Editing a nanobody against a Parvarchaeum OB-fold protein

The target is a nucleic acid binding OB-fold protein, tRNA/helicase-type, from Parvarchaeum.

Target sequence: MENQIIEDTSITEIKEDNSRIRIVGKVISFDDKTGIFELEDGDSRITCMSNLVSLSIKPLDLVLVTGRAISADSAFEIRADSVQSININDYTNYNKYLKIRRELTSNGS

Starting nanobody, numbered sequentially like the target: QVQLVESGGGSAQPGGSLRLSCAVSGSTSRSIMMGWFRQAPGKQRELVARIFKAGGYTNYADSVKGRFTISRDNGWNTVYLQSNSLKPEDSAVYYCNVVMRSPSGYTLESYWGQGTQVTVSS

Predicted starting complex, target first:
């Protein structure tokens, strides 16, 4: 069993292949037949791949994605286990949380 | 333009096997996923199996796990579905699918074959 603790992160902060991550972002595009979508977090973009049957998202939706980060050609892609639509308040609060965490960990780098 | 041509469909007895093939024309350098979907009359198209270029990870529908195996050639020009222990509920049109990143890198492009019929009699 290779379960790991889910790490709250951002696109540019994903570090390890096959790591369990949770991230928020804005949907740029979505292919509803395949469940593949592009997620944007500021200036960064990442491809997410989901096999969720009733996934109903559209461009500009804000989402919380939980899944595995998979290394691909010097970048990452996300194999999504869960995609949850969120509102602007949740998106903002999540980003505030990440900012605080970044400040607390920047001294160790 | 990318085109996909399925082959290997046909009739089978319950418990039998079929091997589906999908030839992909054009460059596959921007592909991120290849897979098989199926659609039975009156039903929505559903995922059967797919393989991601990054990491070689696979997904299977629960209904086919342990019976179907997706694979591909080294160049990602052909994707296969080995369909074993076939059941009448596997009867459907099977579609090959490839998802690619656009040349600009900002959008995804989805390509589909015309489908190949699989019929499992009782």
């Amino acid at each position: 069993m290779e379960n790991q603790i889910i790490e709250d992160t951002s696109i540019t902060e994903i570090k390890e292949d096959n790591s369990r991550i949770r991230i928020v972002g804005k949907v740029i595009s979505f292919d509803d037949k395949t469940g593949i979508f592009e997620l944007e977090d500021g200036d960064s973009r990442i491809t997410c791949m989901s096999n969720l049957v009733s996934l109903s998202i559209k461009p500009l939706d804000l989402v919380l994605v939980t899944g595995r980060a998979i290394s691909a050609d010097s970048a990452f892609e996300i194999r999504a286990d869960s995609v949850q639509s969120i509102n602007i308040n949740d998106y903002t609060n999540y980003n505030k949380y990440l900012k605080i965490r970044r400040e607390l960990t920047s001294n160790g780098s | 333009q990318v085109q996909l041509v399925e082959s290997g469909g046909g009739s089978a007895q319950p418990g039998g096997s079929l091997r589906l093939s999908c030839a992909v024309s054009g460059s596959t350098s921007r592909s991120i996923m290849m897979g098989w979907f199926r659609q039975a009359p009156g039903k929505q198209r559903e995922l059967v199996a797919r393989i991601f270029k990054a990491g070689g990870y696979t997904n299977y529908a629960d209904s086919v796990k342990g019976r179907f195996t997706i694979s591909r050639d080294n160049g990602w020009n052909t994707v296969y579905l080995q369909s074993n222990s076939l059941k009448p509920e596997d009867s459907a049109v099977y579609y090959c699918n490839v998802v690619m990143r656009s040349p600009s890198g900002y959008t995804l492009e989805s390509y589909w074959g015309q489908g190949t019929q699989v019929t499992v009699s009782s």

All structures and binding effects described here are computed predictions rather than measurements.

The first round puts tyrosine in place of the binder's Met33 (CDR1) and leucine in place of Asn59 (CDR2). The starting design has no reliable pose, so neither old residue has known contacts. According to the prediction, these edits make the binder worse at holding the target. The variant does not settle into a pose either, and the starting design remains the parent sequence, on which the next edits are made.

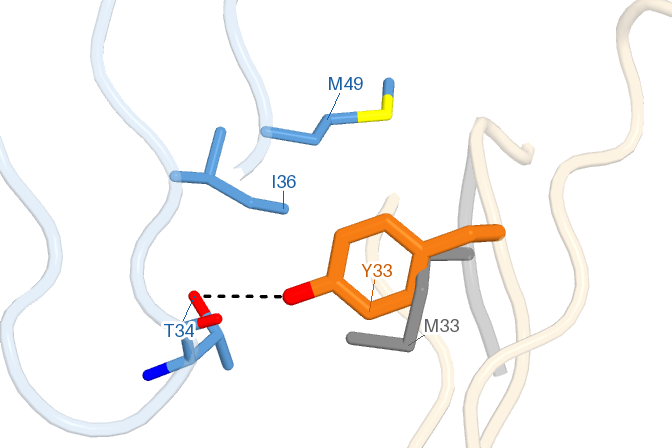
Tyrosine in place of Met33 near target Thr34, Ile36 and Met49, with the old side chain gray, the new one orange and target residues blue. In every panel, a dashed line is a polar contact in that particular model; the text counts only contacts that most of the models share.

Next come leucine in place of Phe52 and arginine in place of Lys53, CDR2 neighbors with no assignable contacts. Under these edits, predicted binding is worse. The variant trades an aromatic ring for a smaller side chain and keeps the positive charge, but without a dependable pose the cause is unclear. Both edits are dropped.

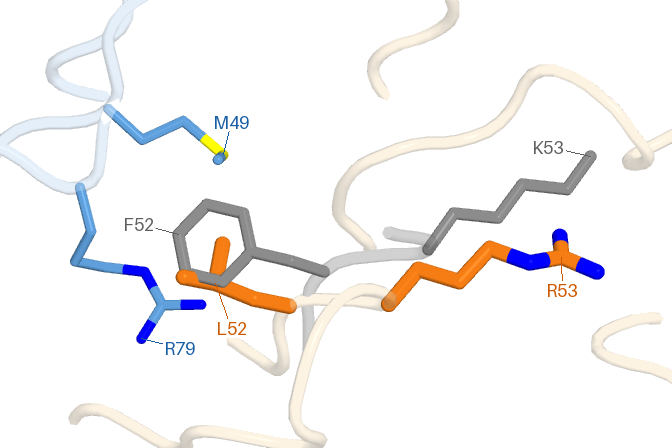
Leucine in place of Phe52 and arginine in place of Lys53, with target Met49 and Arg79.

In CDR3, still without known contacts, the binder takes tyrosine in place of Arg101 and proline in place of Leu108. This variant is predicted to far outperform the parent sequence, and it becomes the new parent. A defined pose appears. Tyr101 packs against the target's Thr47 and hydrogen-bonds to Thr47 and Glu77, while Pro108 rests on target Ile36 and Glu38. Tyrosine offers a flat ring and a polar tip to these exposed strands, and proline may stiffen the loop, though their contributions cannot be separated.

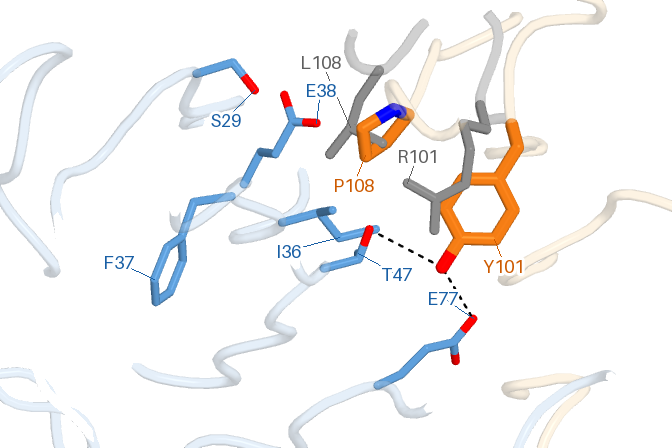
Tyrosine in place of Arg101 and proline in place of Leu108, with target Ile36, Glu38, Thr47 and Glu77.

The following round tries tyrosine in place of Arg50 (CDR2), which hydrogen-bonds to the backbone of target Thr34 and Ser50, and glutamine in place of the newly installed Tyr101. The prediction is that the binder becomes far worse at holding the target, so the parent stands. The pose is lost. Tyrosine probably cannot reproduce arginine's spread of hydrogen-bond donors, and glutamine has no ring to lay on target Thr47.

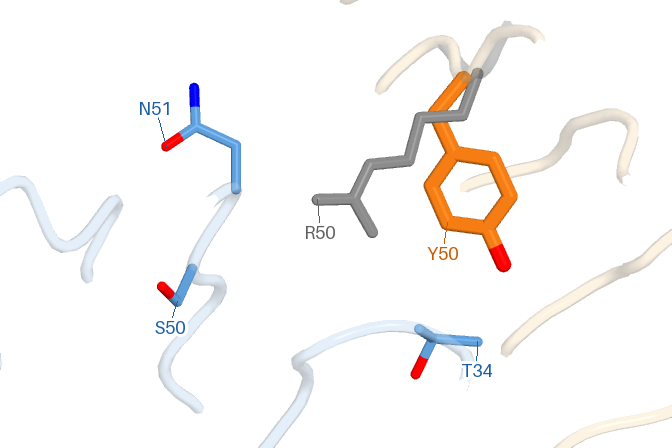
Tyrosine in place of Arg50, overlaid on the earlier pose, with target Thr34, Ser50 and Asn51.

Arginine then returns in place of Tyr101, the partner of target Thr47 and Glu77, alongside glycine in place of Ser104, a CDR3 residue with no lasting contact. With these edits, modelled binding is far worse, and neither is kept. No reliable pose remains even with Pro108 present. This suggests that the tyrosine matters, although glycine could also loosen the loop.

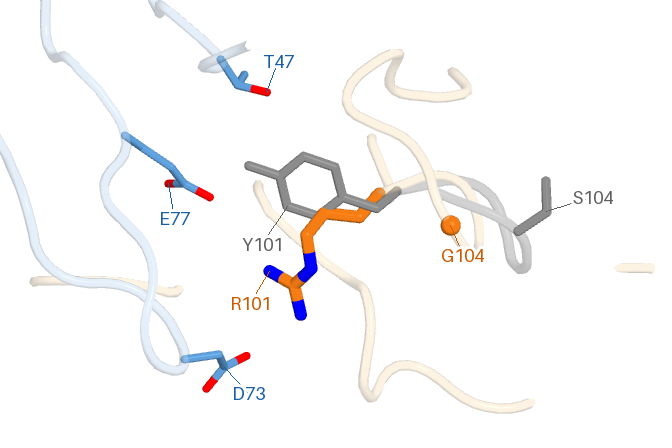
Arginine in place of Tyr101 and glycine in place of Ser104, overlaid on the earlier pose, with target Thr47, Asp73 and Glu77.

In CDR2, Phe52 lies against the target's Met49 and Arg79, and Tyr57 against its Ile70. The binder carrying tyrosine in place of Phe52 and leucine in place of Tyr57 is predicted to fall far short of the parent sequence, which stays. Its pose is uncertain. The added hydroxyl at 52 may disturb a snug fit, but the contacts do not show which edit is responsible.

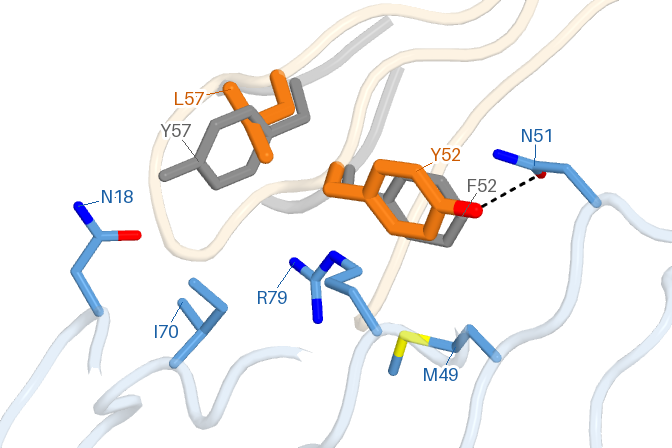
Tyrosine in place of Phe52 and leucine in place of Tyr57, with target Met49, Ile70 and Arg79.

The next edits are leucine in place of Met34 (CDR1), which has no steady target contact, and leucine in place of Val99 (CDR3), which packs on target Ile36. According to the prediction, they leave the binder far worse at holding the target, and both are set aside. The variant has no convincing pose. Leucine is longer than valine and may crowd a closely packed spot.

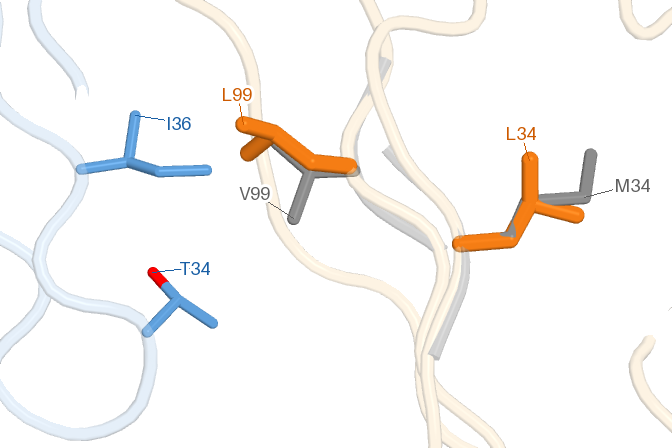
Leucine in place of both Met34 and Val99, overlaid on the earlier pose, with target Thr34 and Ile36.

Another round puts tryptophan in place of Phe52, which covers target Met49 and Arg79, and isoleucine in place of Tyr101, which bonds to target Thr47 and Glu77. Under these edits, computed binding is far worse, and the parent is unchanged. The pose again dissolves. Isoleucine's side chain cannot form hydrogen bonds, and tryptophan may be too broad for the space.

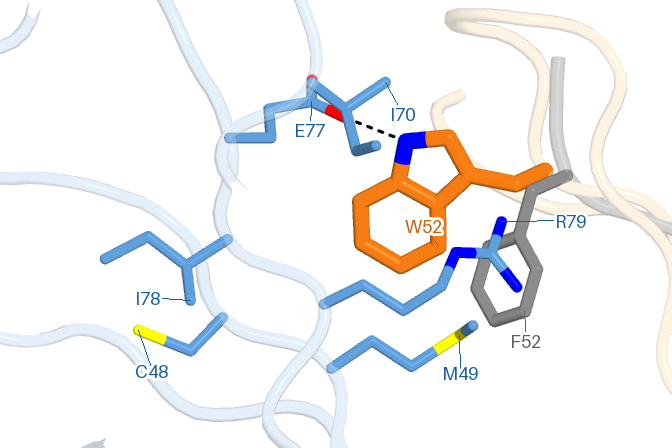
Tryptophan in place of Phe52, with target Met49, Ile70, Glu77 and Arg79.

Tryptophan in place of Phe52 is then paired with lysine in place of Val99, altering the residues that face target Met49, Arg79 and Ile36. This binder is expected to underperform the parent sequence by a wide margin and is discarded. It has no dependable pose. A charge pressed against the target's hydrophobic Ile36 is likely costly, so tryptophan's own effect remains unknown.

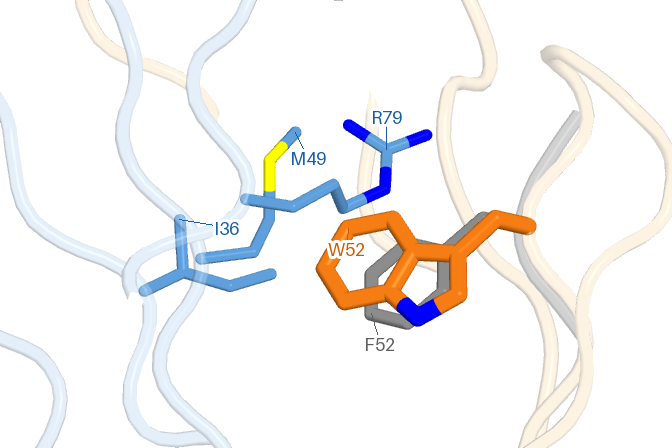
Tryptophan in place of Phe52, overlaid on the earlier pose, with target Ile36, Met49 and Arg79.

Now the binder receives isoleucine in place of Ser31 (CDR1), which makes no steady contact, and glycine in place of Tyr57, which leans on target Ile70. The prediction has these edits making it better at holding the target, and both enter the parent sequence. Neither new residue touches the target consistently, so contacts do not explain the gain. The loops may sit more comfortably, and the ring at 57 appears dispensable.

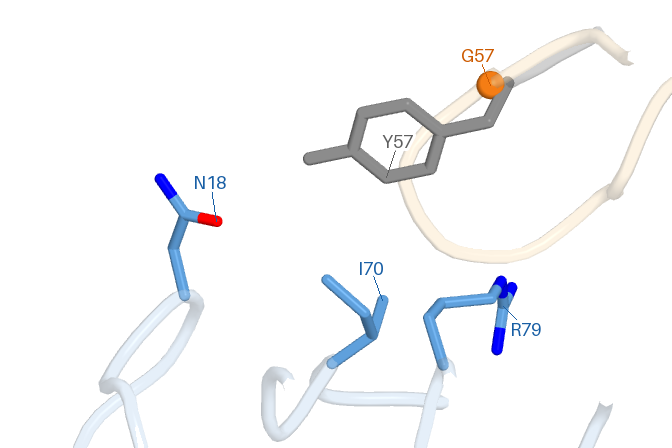
Glycine in place of Tyr57, with target Asn18, Ile70 and Arg79.

The next round has threonine in place of Ser29 (CDR1), which has no regular target partner, and methionine in place of Thr107 (CDR3), which grazes target Glu38 and Arg45. Predicted binding is essentially unaffected, and the parent is retained. Thr29 gains no contact. Met107 packs against target Ile28, Glu38 and Arg45, but the binder's Tyr101 stops packing on target Thr47, so the gain and loss may cancel.

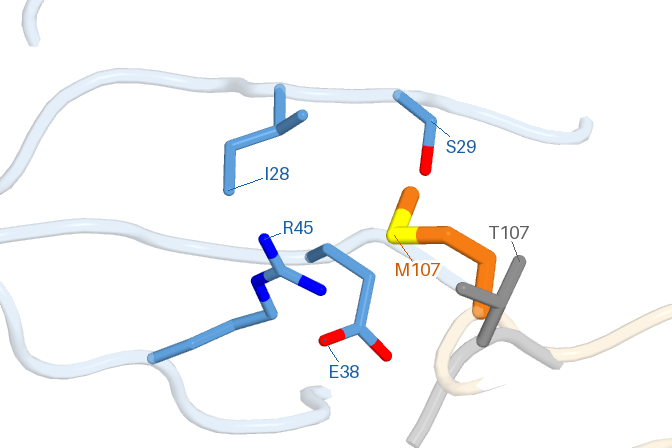
Methionine in place of Thr107, with target Ile28, Ser29, Glu38 and Arg45.

In CDR3, Asn97 brushes the target's Thr34, and Ser110 brushes its Asp31 and Thr34. The binder with alanine in place of Asn97 and lysine in place of Ser110 is predicted to underperform the parent sequence, so neither edit stays. Ala97 loses its light contact, while Lys110 packs on both target residues and forms a salt bridge with Asp31. Exposed salt bridges often yield little once the charges shed water, and Asn97 may have helped shape the loop.

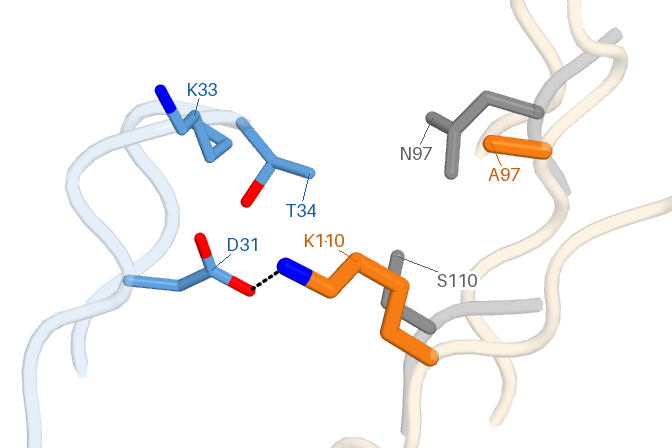
Alanine in place of Asn97 and lysine in place of Ser110, with target Asp31, Lys33 and Thr34.

Valine in place of Met33 and threonine in place of Ala54 (CDR2) follow. Met33 packs on target Ile36, while Ala54 sits against target Ala72 and hydrogen-bonds through its backbone to target Arg79. According to the prediction, the binder becomes far worse at holding the target, and the parent stands. Thr54 keeps alanine's contacts and adds a hydrogen bond to Arg79, but Val33 only skims Ile36. The lost hydrophobic reach is the likelier cause.

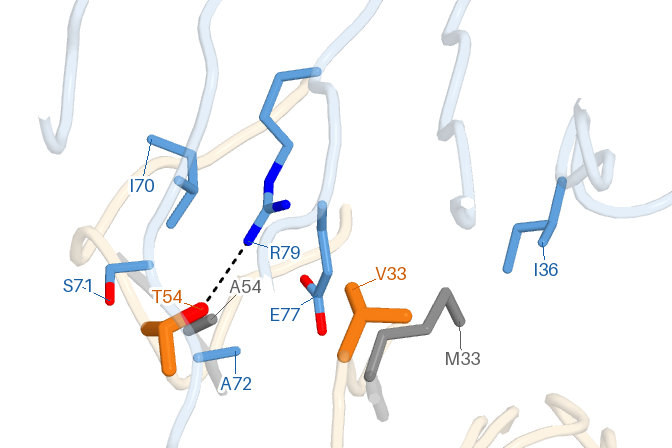
Valine in place of Met33 and threonine in place of Ala54, with target Ile36, Ala72 and Arg79.

The next round places isoleucine instead of Thr28 and leucine instead of Met34, both CDR1 residues without steady target contacts. Under these edits, modelled binding is better, and the variant becomes the parent sequence. Neither new side chain engages the target, but the binder's Arg30 gains a salt bridge with target Asp73, perhaps because the loop shifts. Since Leu34 is tolerated here, the earlier double-leucine setback probably came from position 99.

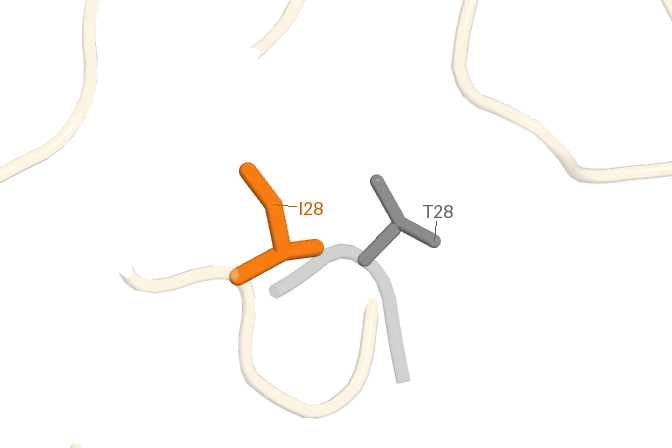
Isoleucine in place of Thr28, with the earlier binder overlaid on the variant's pose and no target residue near enough to draw.

Leucine in place of Arg50, which bonds to the target backbone at Thr34 and Ser50, comes with phenylalanine in place of Tyr106 (CDR3), which lightly touches target Glu38 and Thr47. This binder is predicted to trail far behind the parent sequence and is not kept. The pose is lost, as it was when tyrosine occupied position 50. Leucine offers no side-chain donors, which again points to the arginine's hydrogen bonds.

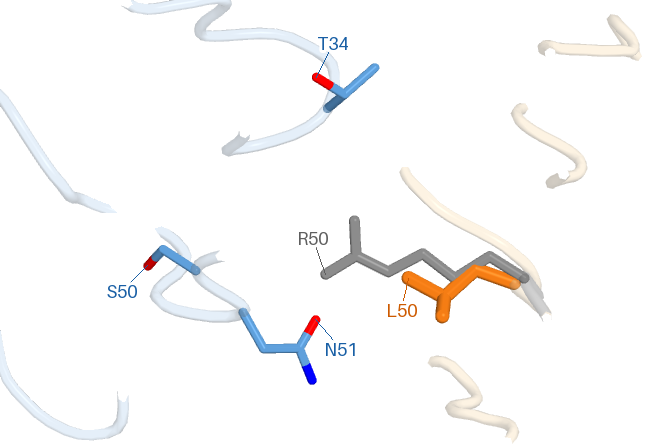
Leucine in place of Arg50, overlaid on the earlier pose, with target Thr34, Ser50 and Asn51.

The binder's Ile32 (CDR1) and Phe52 both press on target Met49, and Phe52 also meets target Arg79. Leucine in place of Ile32 and tyrosine in place of Phe52 are predicted to make the binder worse at holding the target, leaving the parent unchanged. The packing survives, and the binder's Tyr52 and Asn59 both gain hydrogen bonds to target Asn51. However, its Tyr101 loses the bond to target Glu77, so a small shift may be trading a valuable interaction for lesser ones.

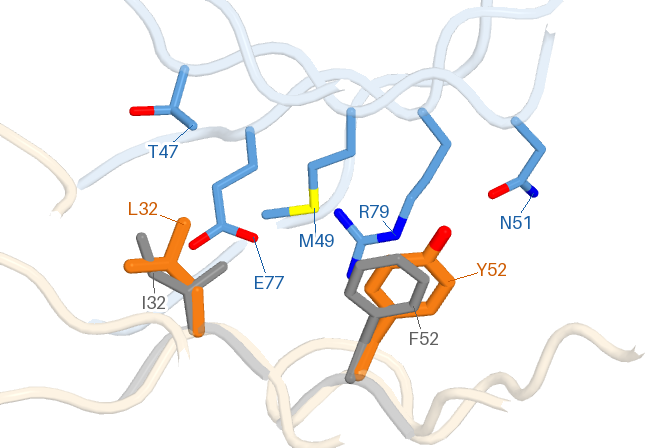
Leucine in place of Ile32 and tyrosine in place of Phe52, with target Met49, Asn51, Glu77 and Arg79.

Then comes serine in place of Ile32, which packs on target Met49, with histidine in place of Ser110, which just reaches target Asp31 and Thr34. With these edits, expected binding is far worse, and both are dropped. No reliable pose remains. Small, polar serine probably leaves Met49 poorly covered, though a bulkier residue at 110 may also contribute.

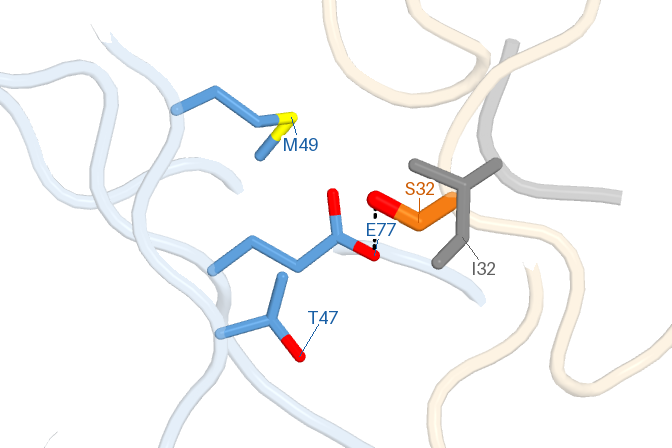
Serine in place of Ile32, with target Thr47, Met49 and Glu77.

The binder next takes arginine in place of Gly57, which has no steady contact, and phenylalanine in place of Tyr101, the partner of target Thr47 and Glu77. It is predicted to perform far below the parent sequence, which is retained. The pose disappears. Phenylalanine keeps the ring but lacks the hydrogen-bonding hydroxyl, and arginine at 57 could add crowding or repulsion near target Arg79.

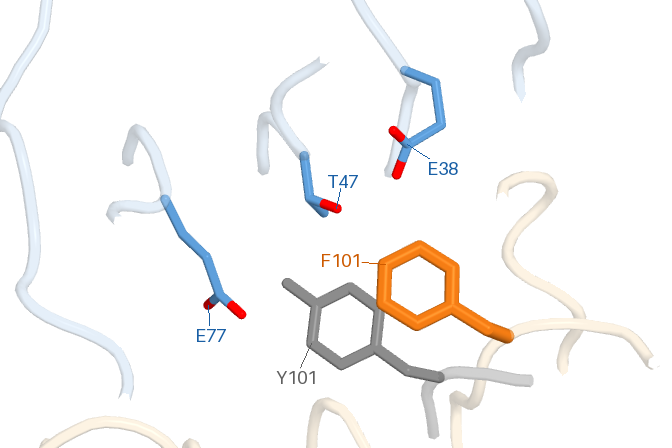
Phenylalanine in place of Tyr101, with target Glu38, Thr47 and Glu77.

The best design overall carries Ile28, Ile31, Leu34, Gly57, Tyr101 and Pro108. It is predicted to bind far better than the starting nanobody, with moderate confidence in the modelled interface.

Final sequence: QVQLVESGGGSAQPGGSLRLSCAVSGSISRIIMLGWFRQAPGKQRELVARIFKAGGGTNYADSVKGRFTISRDNGWNTVYLQSNSLKPEDSAVYYCNVVMYSPSGYTPESYWGQGTQVTVSS

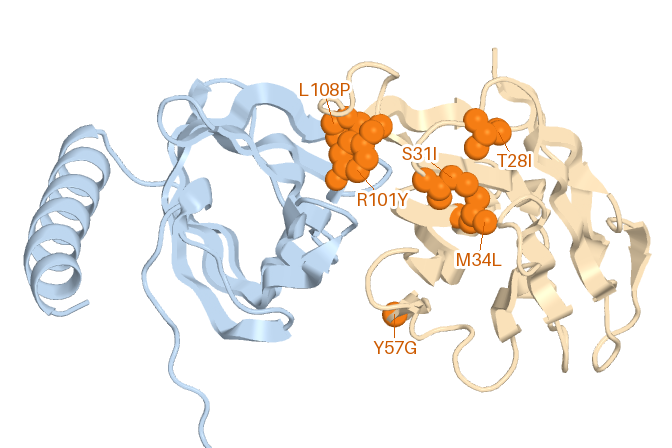
The final complex, with the target pale blue, the binder pale orange and side chains that differ from the start as orange spheres.

The predictions favor a binder that covers the hydrophobic residues on this target's strands. Target Ile36 is met by the binder's long Met33, compact Val99 and Pro108, and target Met49 by Ile32 and Phe52. Around this core, they favor tyrosine at binder position 101 for its ring and its hydrogen bonds to target Thr47 and Glu77, and arginine at 50 for bonding to the target backbone. At the edges, the binder's Ala54 meets target Ala72 and Arg79, its Arg30 pairs with target Asp73, and its framework Phe37 and Trp112 rest on target Thr34 and Lys33, respectively.

The predictions argue against replacing the binder's Arg50 or Tyr101, shortening its side chains at 32 or 33, and adding bulk or charge at 52 or 99, although every such edit had a companion that may share the blame. Extra peripheral contacts bring no predicted gain in these rounds, whereas some edits that do not touch the target accompany improvements. The favored design keeps the central packing and hydrogen bonds intact and adjusts the loops around them.